Client: What are the two sequences?

Consultant: The target is the bacterial copper chaperone PCu(A)C: MTYRMLLTLAAVVAVPASAQDVRSGSLTVTSPWSRATAPRATVGAGFLTIRNGDAQADRLVSVTSPRAERVEIHAMSMKNGVMRMRPLANGVTVPPQRATTLAPGGNHLMLMGLKAPLKAGERVPVTLRFARAGLVTTQLVVGSAGAAAPMGSHEGHH

The starting binder is a nanobody, numbered sequentially along its chain: QVQLQESGGGLVQAGGSLRLSCAASGRTSDVPIMGWFRQAPGKEREFVTAISWIFGITNYADSVKGRFTISRDNAKNTAYLQMNSLKPEDTAVYYCAGARFGDSDEAKYYSYWGQGTQVTVSS

Predicted complex (target, then binder):
């Protein structure tokens, strides 16, 4: 083995990067997506995964988009059959060496005051501000109005 | 800022059906949550059902599960309440309400309210 030779060859191919993935230092933003909205809709949603490869925690503090008047970070949950939604005014913690997912039915972006409806196939620019990593810009890929996962995913089981 | 307008109330015999509508206008981005509440004479206002505009996620009071269905028309910013298998106990003024966040079954989180529409179920 002289002992490192096989690991060098294997490491190059291990992880497929999506065209939507954006890296900033040790942070990776993956699978940014949204749902198409109705023609007069004024609110849209945004979803994505943040992987923190750093030894220290980070925090998603705020988000902006030129397509909305403002973007808010919300949490949603169901407790005893009651839908509970709260703004996360202090943002979302991204623990070290972990991924944090924004998805339907959980933490998510709310695009408030949309300037135009979101149409399937569009890309919606968003800028994420992290307390440590700084600004990261990506694009939400808009799927169908009923999408449960990013485009190209097979599973919408919940 | 946000205006909510109910329609579709009326008189119906027990076992019958009605569909209520709630049209939202103005800054509808302020009300991603829409709910229905009702108030019978001499009773406190009670939660009926709610829907998230974006997610289509719904919840229902136990007293109406299986009989009532909330839905939305995304193109019209309108929520609907389909009421089936109506009982005299469903007689009330039905209010549409909107919230930016909160617990969907708690009236205190709802900042915008319609004028109400009367539903009367005769035996």
């Amino acid at each position: 083995m002289t002992y490192r030779m096989l690991l060098t060859l294997a490491a190059v191919v291990a992880v497929p990067a999506s065209a939507q993935d954006v890296r900033s230092g040790s942070l990776t933003v993956t699978s940014p997506w949204s749902r198409a909205t109705a023609p007069r809709a004024t609110v849209g949603a945004g979803f994505l995964t943040i992987r923190n490869g750093d030894a220290q925690a980070d925090r998603l503090v705020s988000v902006t988009s030129p397509r909305a008047e403002r973007v808010e970070i919300h949490a949603m949950s169901m407790k005893n059959g009651v839908m509970r939604m709260r703004p996360l005014a202090n943002g979302v913690t991204v623990p070290p060496q972990r991924a944090t997912t924004l998805a339907p039915g959980g933490n998510h972006l709310m695009l408030m005051g949309l300037k135009a409806p979101l149409k399937a196939g569009e890309r919606v620019p968003v800028t994420l501000r992290f307390a440590r990593a700084g600004l990261v810009t990506t694009q939400l890929v808009v799927g169908s109005a009923g999408a449960a996962a990013p485009m190209g995913s097979h599973e919408g089981h919940h | 800022q946000v205006q909510l307008q109910e329609s579709g109330g009326g008189l119906v015999q027990a076992g019958g059906s009605l569909r209520l509508s709630c049209a939202a206008s103005g800054r509808t981005s302020d009300v991603p949550i829409m709910g229905w509440f009702r108030q019978a004479p001499g009773k406190e206002r009670e939660f009926v059902t709610a829907i998230s505009w974006i997610f289509g996620i719904t919840n229902y009071a136990d007293s109406v599960k299986g009989r009532f269905t909330i839905s939305r028309d995304n193109a019209k910013n309108t929520a609907y309440l389909q009421m089936n298998s109506l009982k005299p106990e469903d007689t009330a003024v039905y209010y549409c309400a909107g919230a930016r966040f909160g617990d969907s079954d708690e009236a205190k989180y709802y900042s915008y309210w319609g004028q109400g529409t009367q539903v009367t179920v005769s035996s």

Client: Where does it sit?

Consultant: Across strands rich in methionine. CDR1 lies by target T42 and R70, CDR2 covers a hydrophobic patch around target M76 and M110, and CDR3 runs along target V82 to P87. All structures and binding outcomes here are computed predictions, not measurements.

Client: How is binding affected by the first candidate, S29D with Y109W?

Consultant: Positively, by prediction. In CDR1, D29 keeps serine's backbone hydrogen bond to target T42 and adds a salt bridge to R70 and a hydrogen bond to G113, though it approaches the like-charged E69. In CDR3, the larger W109 rests against target R86, which tyrosine only grazes. Either mutation could be responsible, and both enter the best design so far.

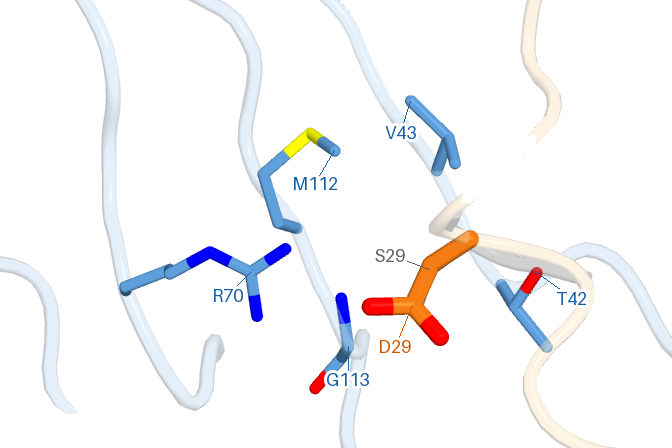
S29D near target T42, R70 and G113, with the old side chain gray, the new one orange and target residues blue. Throughout, dashed lines are the polar contacts of just the one model drawn; the text follows the consensus of the predictions, so the two can differ.

Client: Rank D29V against the best design so far. Which is predicted to bind more strongly?

Consultant: The prediction favors the current design. Valine finds hydrophobic contact with target V43 and M112 but gives up every polar link, including the backbone bond to T42. Its branching close to the main chain may shift the loop. D29 stays.

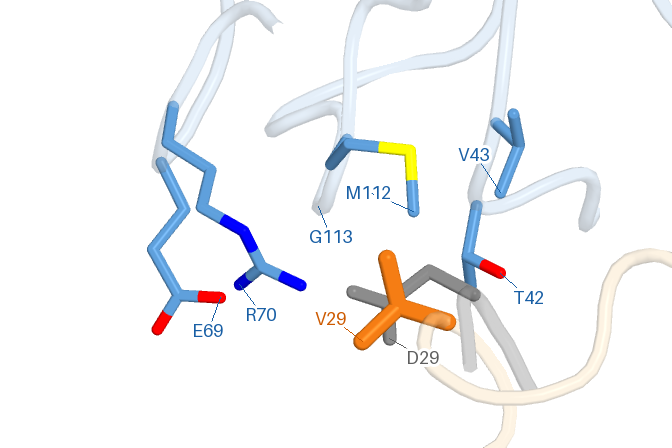
D29V among target T42, V43, R70 and M112.

Client: Evaluate I33V with D105P.

Consultant: This candidate is predicted to underperform. The shorter V33 in CDR1 still reaches target M85 but loses M83, as does binder S52. In CDR3, P105 touches target V82 just as aspartate does. Thinner cover of M83 or a stiffened loop could be the cost, and neither mutation is kept.

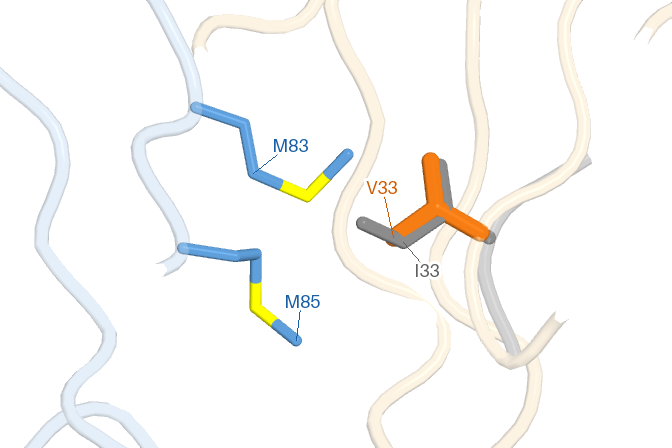
I33V beside target M83 and M85.

Client: What does going back with D29S do to binding?

Consultant: Little, according to the prediction. Serine loses the links to target R70 and G113 but keeps the backbone bond to T42. The salt bridge therefore looks dispensable, which points to W109 as the source of the earlier gain. The design retains D29.

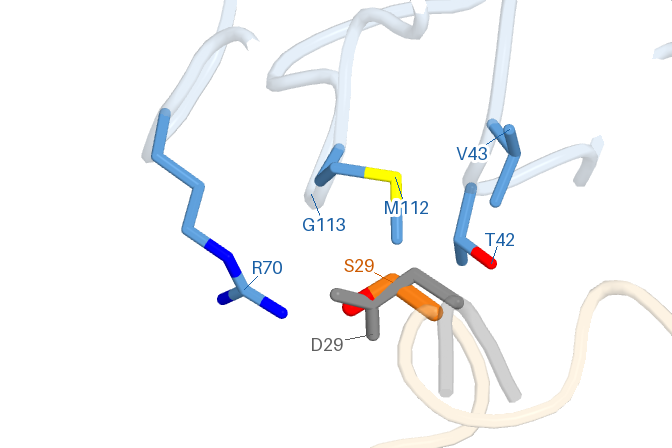
D29S near target T42, R70 and G113.

Client: Which ranks higher, R27N with S104Y or the best design so far?

Consultant: The best design so far, in predicted binding. In CDR1, N27 forfeits arginine's salt bridge to target E69. In CDR3, Y104 keeps the backbone pairing with target M83 but lacks serine's additional hydrogen bond. Binder D29 also parts from target R70. The lost charge and the added bulk can't be judged separately.

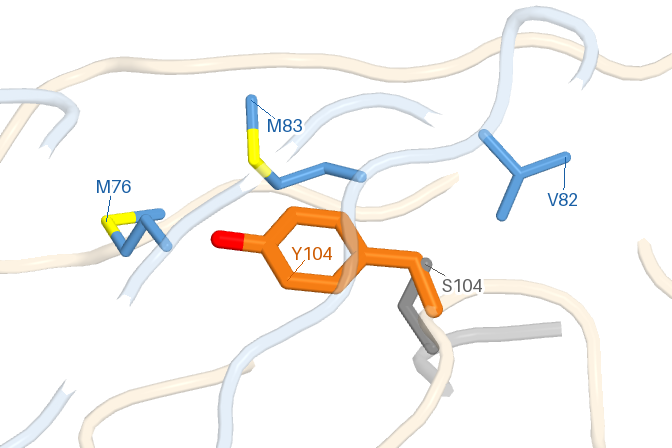
S104Y with target M76, V82 and M83.

Client: How does F55Y compare?

Consultant: It is predicted to bind less well. This CDR2 ring lies against target F47, P104 and H108. Tyrosine gains a hydrogen bond to H108 and contact with M76, but leaves F47. I infer that a hydroxyl displaces the ring in this largely hydrophobic pocket, so F55 remains.

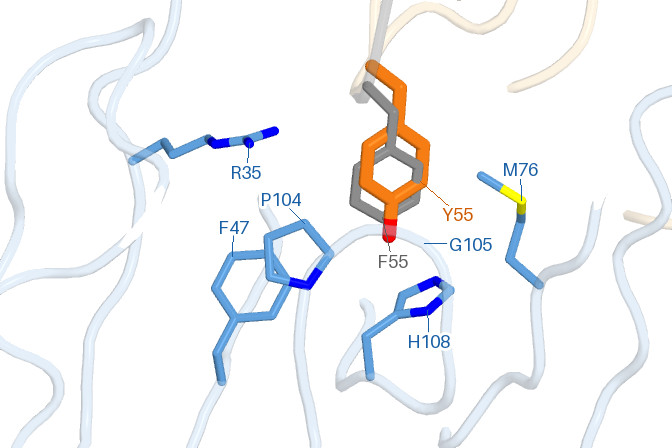
F55Y amid target F47, M76, P104 and H108.

Client: How is binding affected by S104A?

Consultant: It is predicted to improve. Alanine keeps the backbone pairing and side-chain contact with target M83, dropping serine's extra hydrogen bond, while binder I57 loses target M78. Lost contacts don't explain a gain, but a small nonpolar group may suit the methionine better than a hydroxyl that must shed water. A104 joins the best design so far.

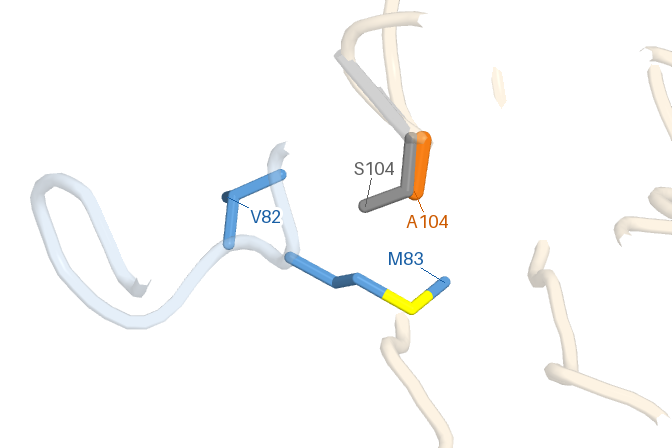
S104A next to target V82 and M83.

Client: Rank D105E against that updated design.

Consultant: The version with aspartate is expected to bind more strongly, so it stays. Both acids touch target V82. With glutamate, however, binder D29, S52 and I57 lose target R70, M83 and M76 respectively, while binder N59 gains M83. The longer side chain may nudge the whole nanobody.

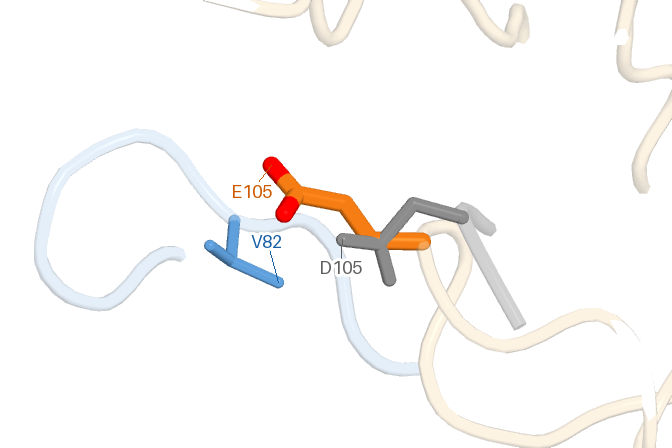
D105E beside target V82.

Client: Evaluate the reversal W109Y.

Consultant: It is expected to underperform. Tyrosine hardly reaches target R86, and binder F101 loses target M85, although P32 picks it up. This isolates the tryptophan's contribution: its broad ring plausibly gives the arginine a better surface to lie against. W109 is retained.

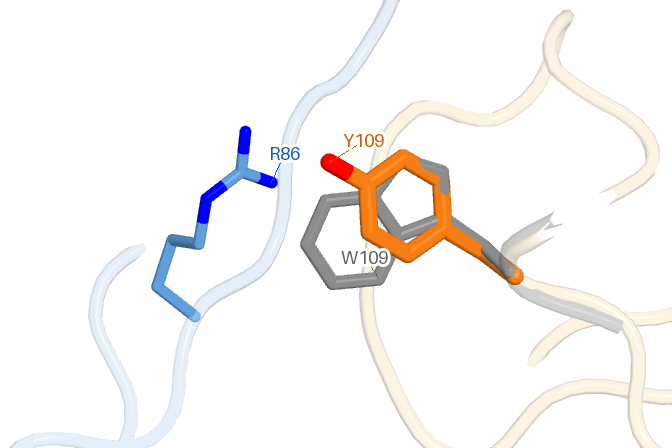
W109Y beside target R86.

Client: What happens to binding with G102P and D105S?

Consultant: The prediction drops sharply. Both CDR3 positions keep their contacts, 102 pairing with the backbone of target M85 and 105 touching V82. Yet in CDR1, T28 loses its hydrogen bond to target T42, and D29 its salt bridge. Proline might distort the loop and tilt the binder, but serine could share the blame.

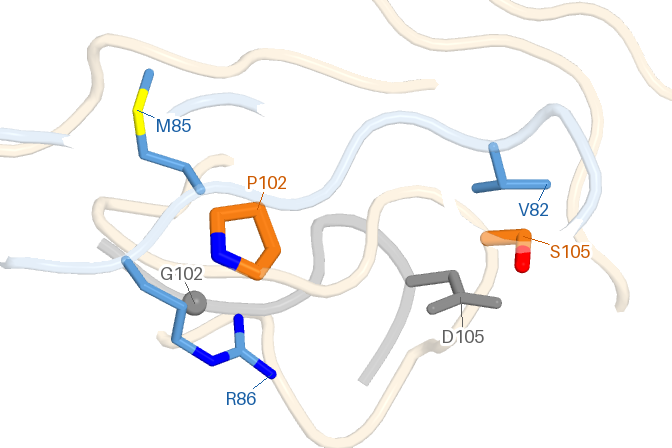
G102P and D105S along target V82, M85 and R86.

Client: Which is predicted to be stronger, I54V with I57R or the best design so far?

Consultant: Neither; they look equivalent in the prediction. In CDR2, V54 holds target V43 and M110 while exchanging G44 for A45. R57 holds target M83 and exchanges M76 for M78, presumably using its long hydrocarbon stem. Hydrophobic cover seems preserved, but without a gain both isoleucines stay.

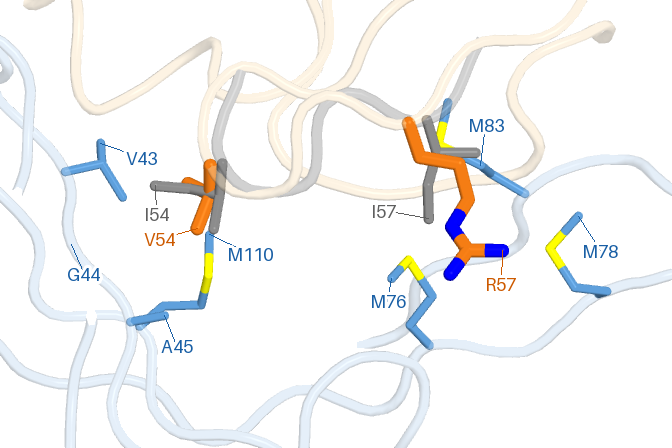
I54V and I57R with target V43, A45, M76, M78, M83 and M110.

Client: Evaluate F101S with G102N.

Consultant: It is predicted to fall far short. In CDR3, S101 touches target R86 but abandons the ring's contacts with M85 and P87. N102 keeps the backbone pairing and adds hydrogen bonds to target M85 and R86, while binder R100 loses M112. The new polar links apparently can't replace the hydrophobic contact, though either mutation may be harmful.

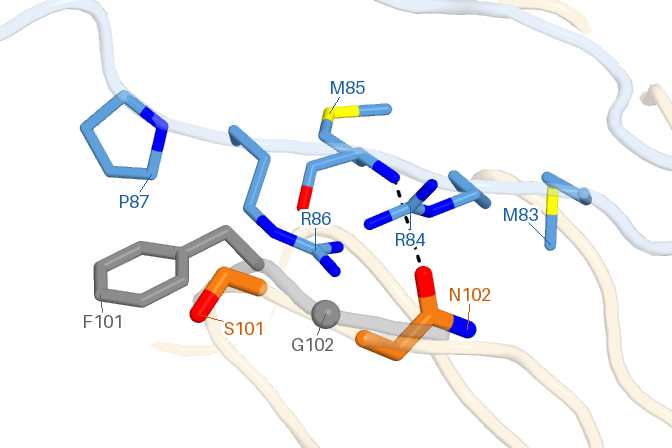
F101S and G102N along target M85, R86 and P87.

Client: How do S52Y and D103W affect binding?

Consultant: Very negatively, by prediction. In CDR2, Y52 extends beyond target M83 to M76 and M85, and hydrogen-bonds to H108. In CDR3, W103 spreads over target K79 and V82 to R84, but sacrifices aspartate's salt bridges to R84 and R86. CDR1 also loses links to target T42 and R70. Lost charge pairing, crowding or both could outweigh the added surface.

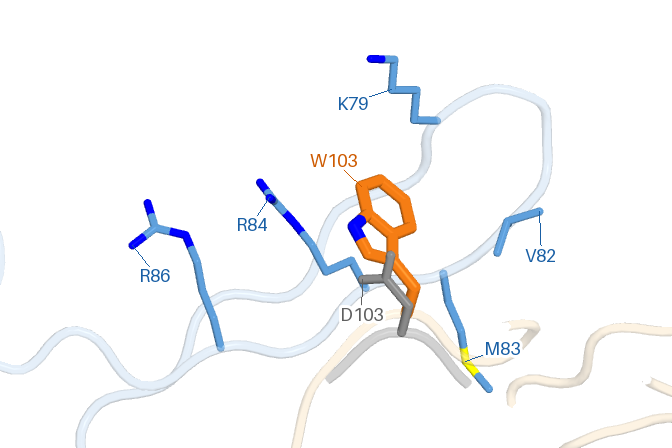
D103W with target K79, V82, R84 and R86.

Client: Rank T58S against the best design so far.

Consultant: Their predicted binding is about equal. Neither side chain at this CDR2 position makes lasting contact with the target, so removing a methyl group probably matters little. T58 stays.

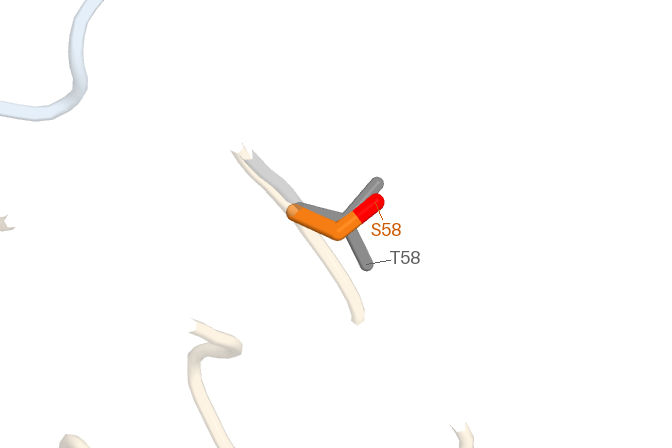
T58S, with no target residue near enough to draw.

Client: How does F101L measure up?

Consultant: It is expected to bind more weakly. Leucine retains target M85 and P87 and even adds H74 and R86, so the contacts alone don't explain this. A flat aromatic ring may fit against methionine and proline better than a branched chain does. F101 is kept.

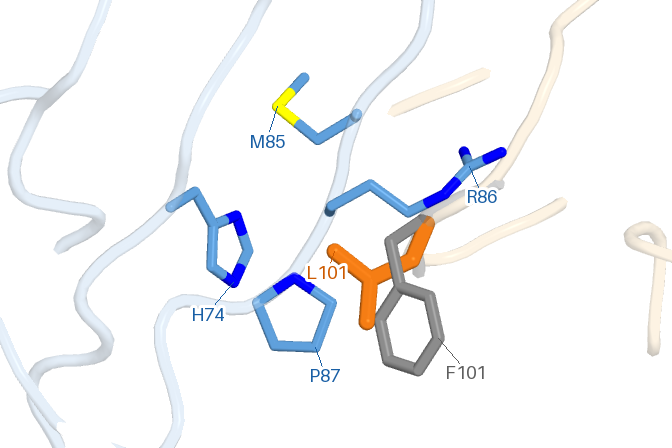
F101L among target H74, M85, R86 and P87.

Client: How is binding affected by D29F?

Consultant: It isn't, really, in the prediction. Phenylalanine replaces the polar links to target R70 and G113 with contact across E69, R70, M112 and G113. Like aspartate and serine, and unlike valine, it preserves the backbone bond to T42, which seems more important than charge or size. D29 remains.

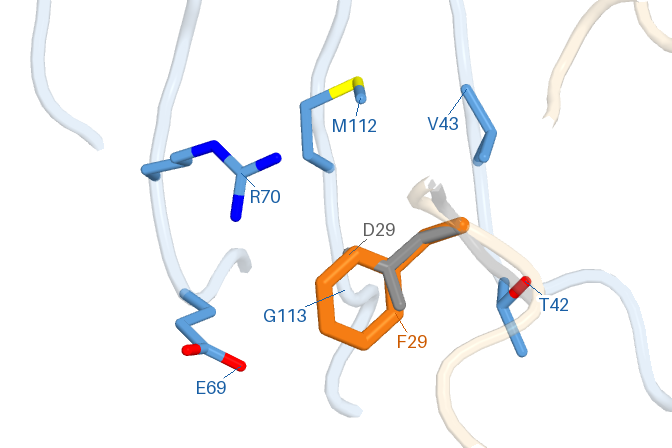
D29F near target T42, E69, R70, M112 and G113.

Client: Which is predicted to bind better, D29I with G102D or the best design so far?

Consultant: The best design so far, by a wide predicted margin. I29, branched like valine, loses the backbone bond and only brushes target T42, and binder T28 loses its bond there too. D102 still pairs with target M85, but neighboring binder F101 slips off that methionine. Both loops are disturbed, so I can't single out one mutation.

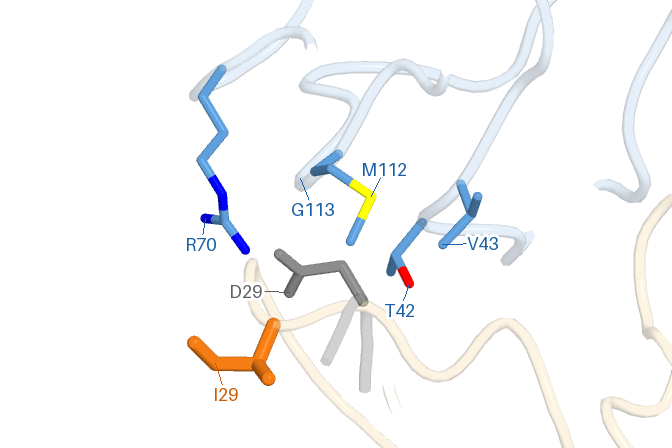
D29I near target T42, R70 and G113.

Client: Evaluate I57R with F101G.

Consultant: It is predicted to underperform badly. R57 keeps target M76 but loses M83. G101, lacking a side chain, leaves target P87 and scarcely meets M85, and binder R100 loses M112. Since I57R is tolerated alongside I54V, the missing ring is the likelier cause, though this pair doesn't prove it.

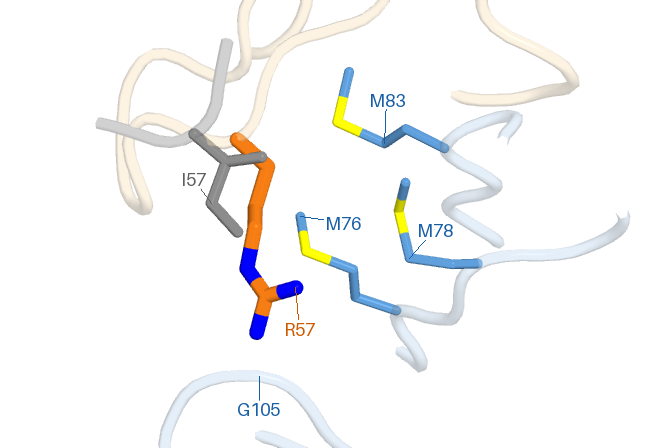
I57R with target M76, M78 and M83.

Client: Which design comes out best overall?

Consultant: The one carrying S29D, S104A and Y109W. It is predicted to bind far better than the start, with a confidently modelled interface: QVQLQESGGGLVQAGGSLRLSCAASGRTDDVPIMGWFRQAPGKEREFVTAISWIFGITNYADSVKGRFTISRDNAKNTAYLQMNSLKPEDTAVYYCAGARFGDADEAKWYSYWGQGTQVTVSS

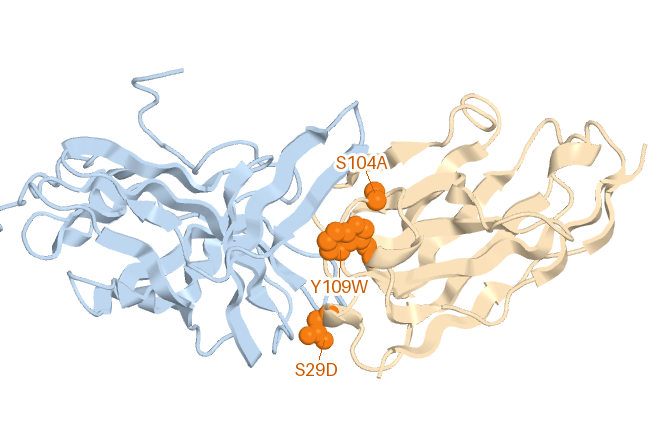
The final complex, with the target pale blue, the binder pale orange and side chains that differ from the start as orange spheres.

Client: What does this target want from a binder?

Consultant: The predictions favor a CDR3 whose backbone pairs with target M83 and M85, with a small alanine at 104, phenylalanine at 101 over M85 and P87, and tryptophan at 109 against R86. They prefer aspartate to glutamate at 105. Glycine at 102 and an aspartate at 103 bridging target R84 and R86 also look worth keeping, though that evidence comes only from paired mutations.

In CDR2, they favor phenylalanine at 55 and hydrocarbon contact from 54 and 57 over the target's methionines. In CDR1, position 29 can be aspartate, serine or phenylalanine, all of which preserve the backbone bond to target T42.

They disfavor valine, and probably isoleucine, at 29, a hydroxyl on the ring at 55, and giving up the ring at 101. Extra hydrogen bonds or contacts alone do not reliably improve predicted binding here.